# Mutating a minibinder against a periplasmic heavy metal sensor

The target is a periplasmic heavy metal sensor from Conchiformibius.

Target sequence: MFQFVKFGAGWVLAACCAAWTAPATAFDIRPNCDIRTLGLSSSQHDKLHQRRQQYKDQLRQIQTQARQSKDTPLRQLLQKSAFDRSQALRIAQERYADDIQMTVAELNFYHDLFQMLDKSQQETWLAKCTRDFSARETTG

Starting binder: SLLALIDAIIRELERLGSDPARDAVRRIRRARDAARRDGGPPADLGRRVLDALDNLVIDSDDDDIPHFFGYIYIQRVFRQYVRRNFFLYDALQ

Backbone model:
């Protein structure tokens, strides 16, 4: 690795990245990405209500499953003299299964909202929301 | 830190200004103040705050639709922090 001229940009970028290491509050579904600002028709409002209820029902189901989840014991993994990769995988899957399901439900919700929009509304919504992603890419 | 994130979450909920968001703020402050007073594992505080945010999303009614996207954002940010940072603590319980 060489040099401050070449990697002086590296520590400047690290300083810029440190300015961004404030809590990752930085997406994506804040009120500015709210589809209601697109002038929804009465039919589109009805679909929003329906899809919001579907999303809430999916979250309730996931919450109920979380209360019934199994625990593969981490202590037993750590006490084995050799690393048991299959047990480690099960521990990770059990930890993040609900988070994955909640993410899929959220994506399903936003996909369904996007699909009920006409082309002009879709373009406007994407431009509002992707502006933050484009800024993050250019700054860092 | 967890406390700095909780304070940021409180500020964002107060910016929404809905009655359910204000109720969530009261519950979150009680959990934070109890943890300061009684001590205890930070992961337990994180879980109690996350429960309040999950309920804010799940139990919202049709009058909350104007704020619902804000609830999802706030809950997801906090959940990602807690799930990542307290994995080992939770797994060893």
């Amino acid at each position: 690795m060489f040099q401050f001229v070449k990697f002086g940009a590296g520590w400047v970028l690290a300083a810029c990245c440190a300015a961004w290491t404030a809590p990752a509050t930085a997406f994506d579904i804040r009120p500015n990405c709210d589809i209601r600002t697109l002038g929804l028709s009465s039919s589109q409002h009805d679909k929003l209500h329906q899809r919001r209820q579907q999303y809430k029902d999916q979250l309730r189901q996931i919450q109920t499953q979380a209360r019934q989840s199994k625990d593969t014991p981490l202590r037993q993994l750590l006490q084995k003299s050799a690393f048991d990769r299959s047990q480690a995988l099960r521990i990770a899957q059990e930890r993040y299964a609900d988070d994955i399901q909640m993410t899929v439900a959220e994506l399903n919700f936003y996909h369904d909202l996007f699909q009920m929009l006409d082309k002009s509304q879709q373009e406007t919504w994407l431009a509002k929301c992707t502006r933050d992603f484009s800024a993050r890419e250019t700054t860092g | 830190s967890l406390l700095a994130l909780i304070d940021a979450i409180i500020r964002e909920l107060e910016r929404l200004g809905s009655d359910p968001a204000r109720d969530a703020v009261r519950r979150i402050r009680r959990a934070r103040d109890a943890a300061r007073r009684d001590g205890g594992p930070p992961a337990d505080l994180g879980r109690r705050v996350l429960d309040a945010l999950d309920n804010l999303v799940i139990d919202s009614d049709d009058d909350d639709i104007p704020h619902f996207f804000g609830y999802i954002y706030i809950q997801r940010v906090f959940r990602q922090y807690v799930r990542r940072n307290f994995f080992l603590y939770d797994a060893l319980q």

All structures and outcomes here are computational predictions, untested by experiment.

## Round 1: Ile58Pro and Tyr73Phe

Binder Ile58 rests against target Leu59 and Arg60, while binder Tyr73 touches target Phe27 and hydrogen-bonds to Arg30. What do proline and phenylalanine do here?

Result: Predicted affinity falls sharply, and the starting binder remains the template. No reliable pose emerges. Proline may disrupt helix 3, and phenylalanine lacks tyrosine's hydrogen-bonding hydroxyl, so either could be responsible.

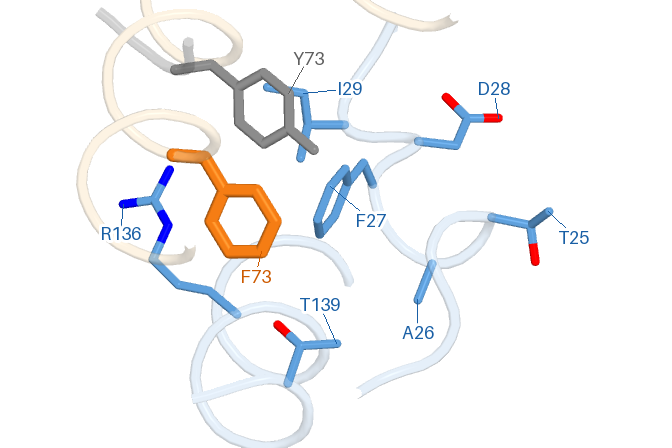
Tyr73Phe, with the old side chain gray, the new one orange, and target residues, including Phe27 and Ile29, blue. Each close-up shows one of several predicted models, with close polar atoms joined by dashes; the text goes by what most predictions agree on, which may be fewer bonds.

## Round 2: Asp63Ser

Binder Asp63, in helix 4, has no stable target contact. Does serine make a difference?

Result: The variant is superior by the score and becomes the template. Ser63 has no steady partner either, but the binder shifts, adding contacts with target Cys33, Asp34 and Arg36. The benefit is probably indirect.

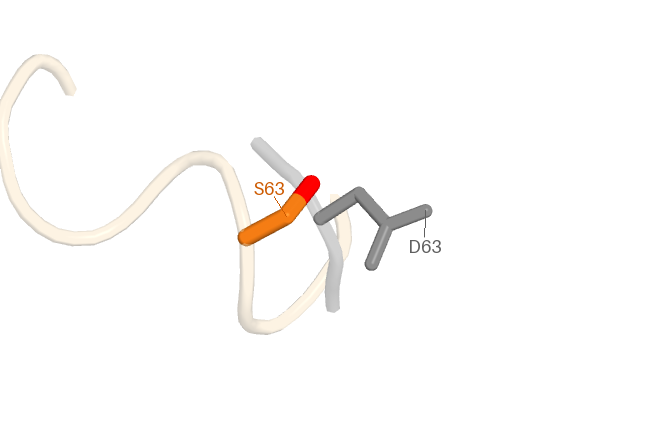
Asp63Ser, with no target residue near enough to show.

## Round 3: Ser60Asp and Phe86Leu

In the binder's loops, Ser60 hydrogen-bonds to target Arg52 and Lys56, and Phe86 grazes target Arg95. How do aspartate and leucine compare?

Result: The pair is predicted to destabilize the complex greatly. Asp60 forms a salt bridge with target Arg52, but Leu86 has no lasting contact and binder Asp62 loses target His49. The shifted pose may cost more than the charge pairing earns.

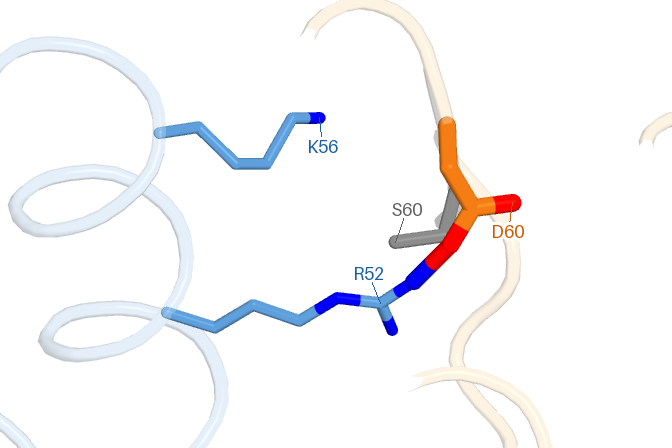
Ser60Asp beside target Arg52 and Lys56.

## Round 4: Gly70Tyr

Binder Gly70, in helix 4, shares a backbone hydrogen bond with target Pro31. What happens when it becomes tyrosine?

Result: Predicted affinity falls, so the template stands. Tyr70 leans on Pro31 in place of that bond, and binder Asp90 stops packing against target Arg95. The ring may prevent the close approach glycine allows.

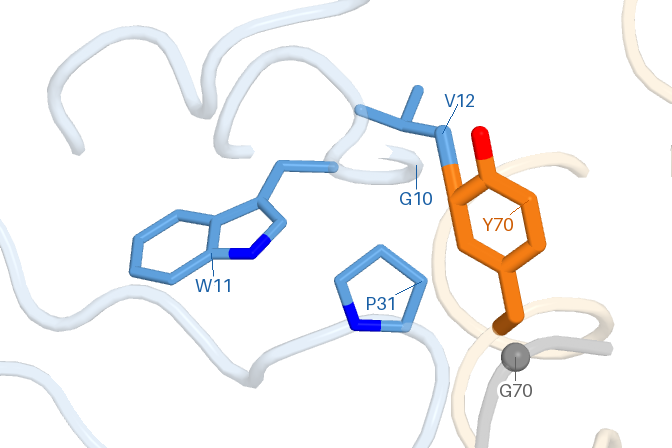
Gly70Tyr with target Trp11, Val12 and Pro31.

## Round 5: Leu16Ser and Arg79Phe

Binder Leu16, in helix 1, brushes target Pro31. Binder Arg79, in helix 4, forms a salt bridge with target Asp99 and touches Met102. What follows from serine and phenylalanine?

Result: This variant is far inferior by the score and cannot be placed confidently. Phenylalanine cannot keep the salt bridge, and serine may loosen the binder's fold.

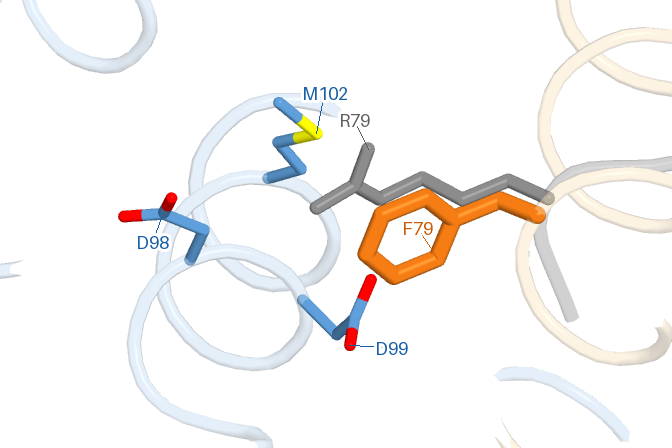
Arg79Phe laid onto the template's pose, near target Asp98, Asp99 and Met102.

## Round 6: Ile65Tyr and Ile72Leu

On binder helix 4, Ile65 nestles against target Arg36, Leu48 and Arg52, and Ile72 against target Tyr55, Glu106 and Phe109. How do tyrosine and leucine fare?

Result: Predicted affinity falls steeply, with no dependable pose. These sites may be sensitive to size and branching, though neither mutation is tested alone.

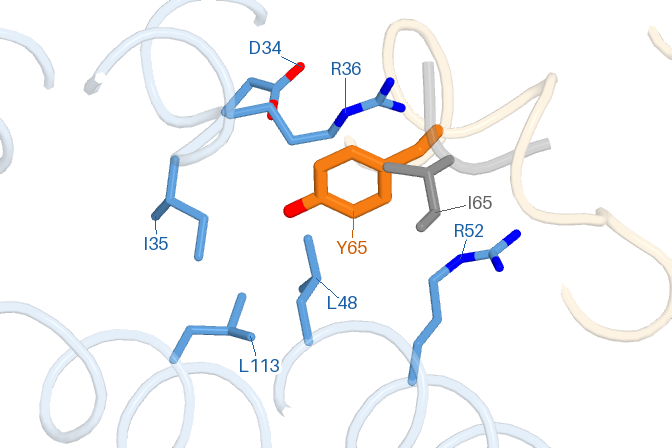
Ile65Tyr among target Arg36, Leu48 and Arg52.

## Round 7: Ala91Gly

Binder Ala91, in helix 5, touches target Leu74. What does removing its methyl group do?

Result: The mutation is predicted to destabilize the complex. Gly91 loses the contact and the pose shifts. Glycine offers less nonpolar surface and may also fray the helix.

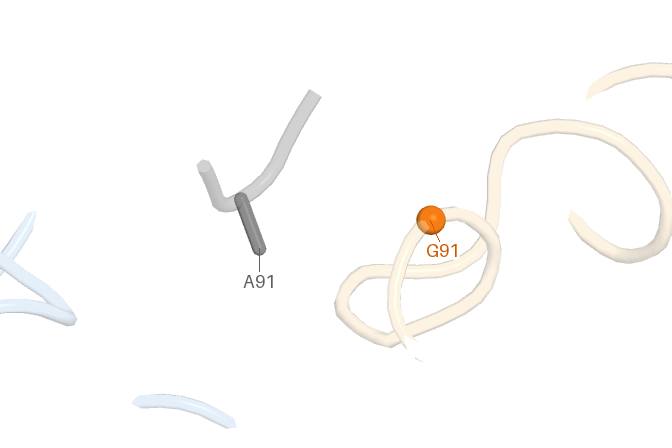
Ala91Gly, with the old binder laid onto the new pose and no target residue in range.

## Round 8: Phe68Trp and Arg83Asn

On binder helix 4, Phe68 sits among target Arg52, Tyr55, Lys56 and Phe109. Binder Arg83 hydrogen-bonds with target Arg95 and pairs with Asp99. What if they become tryptophan and asparagine?

Result: By the score, the pair is far inferior, and its pose is uncertain. Tryptophan may crowd its site, while asparagine lacks arginine's reach and charge.

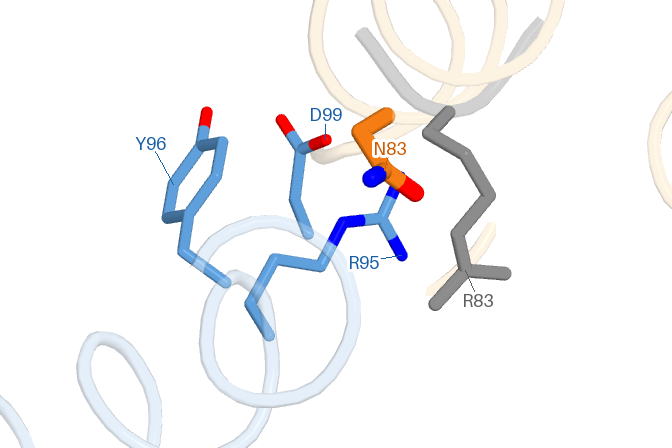
Arg83Asn near target Arg95, Tyr96 and Asp99.

## Round 9: Ser60Thr and Phe68Trp

Binder Ser60 and Phe68 both contact target Arg52 and Lys56. How does the same tryptophan behave alongside threonine at 60?

Result: Predicted affinity falls a long way. Trp68 keeps phenylalanine's neighbors, but Thr60 loses the hydrogen bond to target Arg52, and binder Ile65 leaves target Leu48. Both Trp68 variants fare badly, which suggests crowding without proving it.

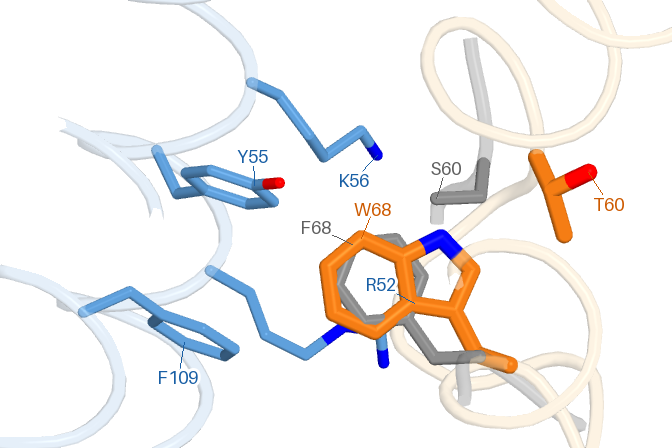
Phe68Trp and Ser60Thr with target Arg52, Tyr55, Lys56 and Phe109.

## Round 10: Arg83Lys

Binder Arg83 lies along target Arg95 and forms a salt bridge with Asp99. Is lysine equivalent?

Result: Lysine is inferior by the score. It keeps the hydrogen bonds with Arg95 but loses the packing, and its salt bridge moves to target Asp98. Arginine's flat tip may matter beyond its charge.

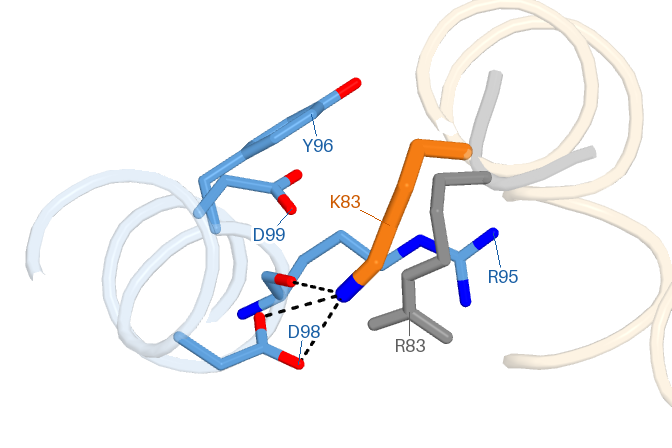
Arg83Lys beside target Arg95, Asp98 and Asp99.

## Round 11: Arg79Gln and Leu92Asp

Binder Arg79 pairs with target Asp99, and binder Leu92, in helix 5, meets target Leu74. What do glutamine and aspartate bring?

Result: Together they are predicted to destabilize the complex severely. Gln79 still touches target Met102 but trades the salt bridge for a hydrogen bond, and Asp92 loses Leu74. Weaker charge pairing and lost hydrophobic contact could both contribute.

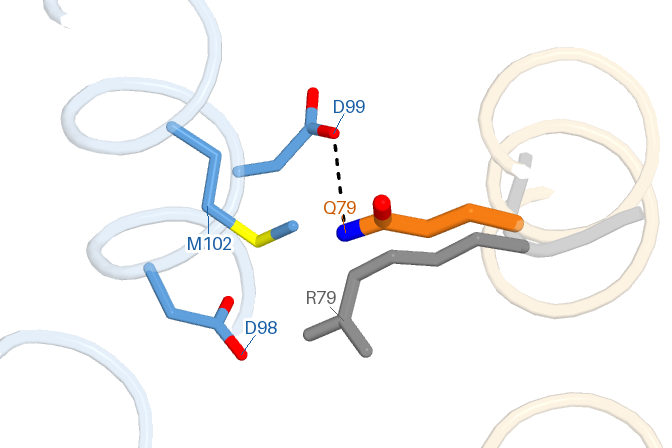
Arg79Gln with target Asp98, Asp99 and Met102.

## Round 12: Asp54Val and Gly70Tyr

Binder Asp54, in helix 3, only skims target Gln63, while binder Gly70 bonds to the backbone of target Pro31. What comes of combining valine and tyrosine?

Result: Predicted affinity rises, and both mutations join the template. Val54 packs against target Met102, Tyr70 meets target Pro31, and binder Asn55 gains a hydrogen bond to target Gln63. Since Gly70Tyr alone is unfavorable, valine probably drives the gain by matching nonpolar methionine, although the mutations may cooperate.

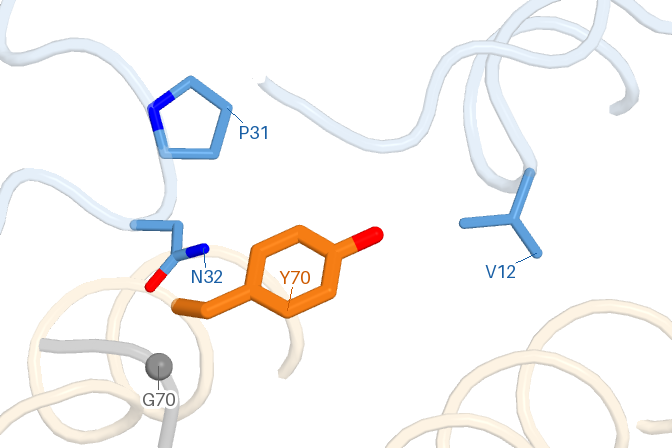
Gly70Tyr near target Val12, Pro31 and Asn32.

## Round 13: Ala91Leu

Binder Ala91 still touches target Leu74. Does a larger nonpolar side chain matter?

Result: Predicted affinity holds about level, and the template keeps alanine. Leu91 reaches target Ile91 and Arg95 as well as Leu74, but the added contacts bring no clear benefit.

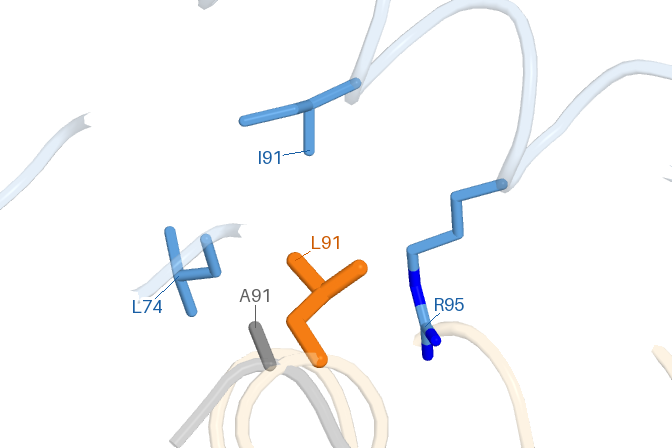
Ala91Leu with target Leu74, Ile91 and Arg95.

## Round 14: Ala8Ser and Leu50Glu

Neither Ala8, in binder helix 1, nor Leu50, in helix 3, consistently touches the target. What do polar replacements do?

Result: The pair is predicted to stabilize the complex and is carried forward. Ser8 has no steady partner, Glu50 sits near the like-charged target Asp98, and binder Val54 gains contact with target Gln63. These contacts do not readily explain the improvement.

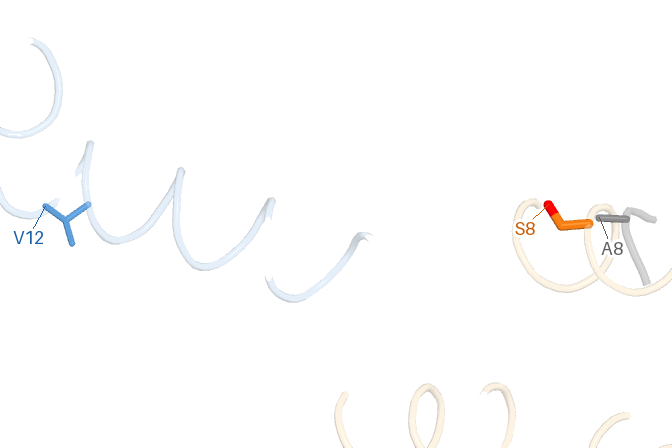
Ala8Ser near target Val12.

## Round 15: Phe86Gly and Ala91Leu

In this template, binder Phe86 rests on target Arg95, while binder Ala91 has no persistent contact. How do glycine and leucine perform?

Result: The variant roughly ties by the score and is not kept. Gly86 only grazes Arg95, while Leu91 touches target Leu74 and makes a backbone hydrogen bond to target Arg75. Losses and gains may cancel, or both may be small.

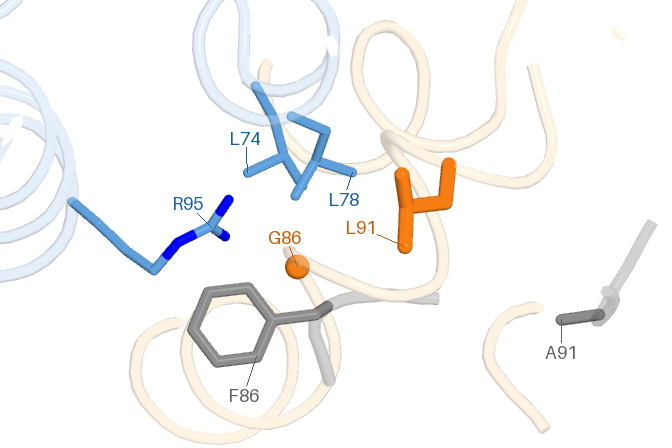
Ala91Leu and Phe86Gly near target Leu74, Leu78 and Arg95, with the old binder laid onto the new pose.

## Round 16: Ala91Leu

With binder Ala91 lacking a steady partner, what does leucine alone do?

Result: Predicted affinity is essentially unchanged, and the template stays. Leu91 restores contact with target Leu74, apparently to little effect. Read alongside round 15, this suggests that binder Phe86 also contributes little.

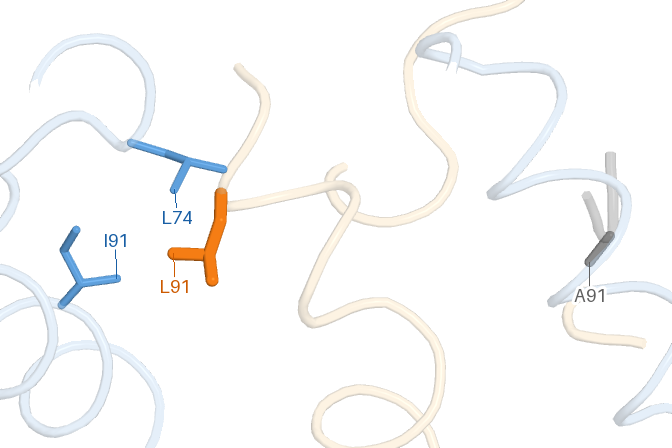
Ala91Leu near target Leu74 and Ile91, with the old binder laid onto the new pose.

## The best design

The round 14 template is far superior to the start by the score and has a confidently predicted interface. It carries Ala8Ser, Leu50Glu, Asp54Val, Asp63Ser and Gly70Tyr.

Final sequence: SLLALIDSIIRELERLGSDPARDAVRRIRRARDAARRDGGPPADLGRRVEDALVNLVIDSDDSDIPHFFYYIYIQRVFRQYVRRNFFLYDALQ

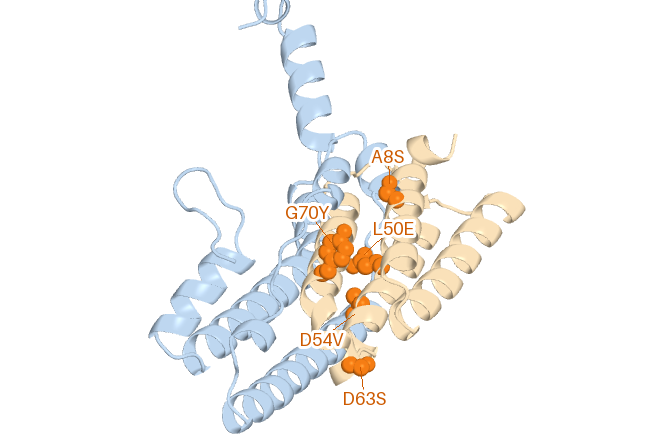
The final complex, with the target pale blue, the binder pale orange and the mutated side chains as orange spheres.

## What this target wants

The predictions favor an interface built on binder helix 4. Its hydrophobic Ile65, Phe68, Phe69 and Ile72 cover the target surface around Leu48, Tyr55 and Phe109, while binder Tyr73 meets target Phe27. Further along the helix, Arg76, Arg79 and Arg83 pair with target Glu106, Asp99 and Asp98, respectively.

Around that core, the favored binder has a small nonpolar residue at 54 facing target Met102, isoleucine at 58, and serines at 60 and 63. Alanine suffices at 91.

Single mutations argue against glycine at 91, lysine at 83, and tyrosine at 70 without Val54. Paired mutations warn, less conclusively, against proline at 58, larger residues at 65 or 68, a neutral residue at 79, and aspartate at 92.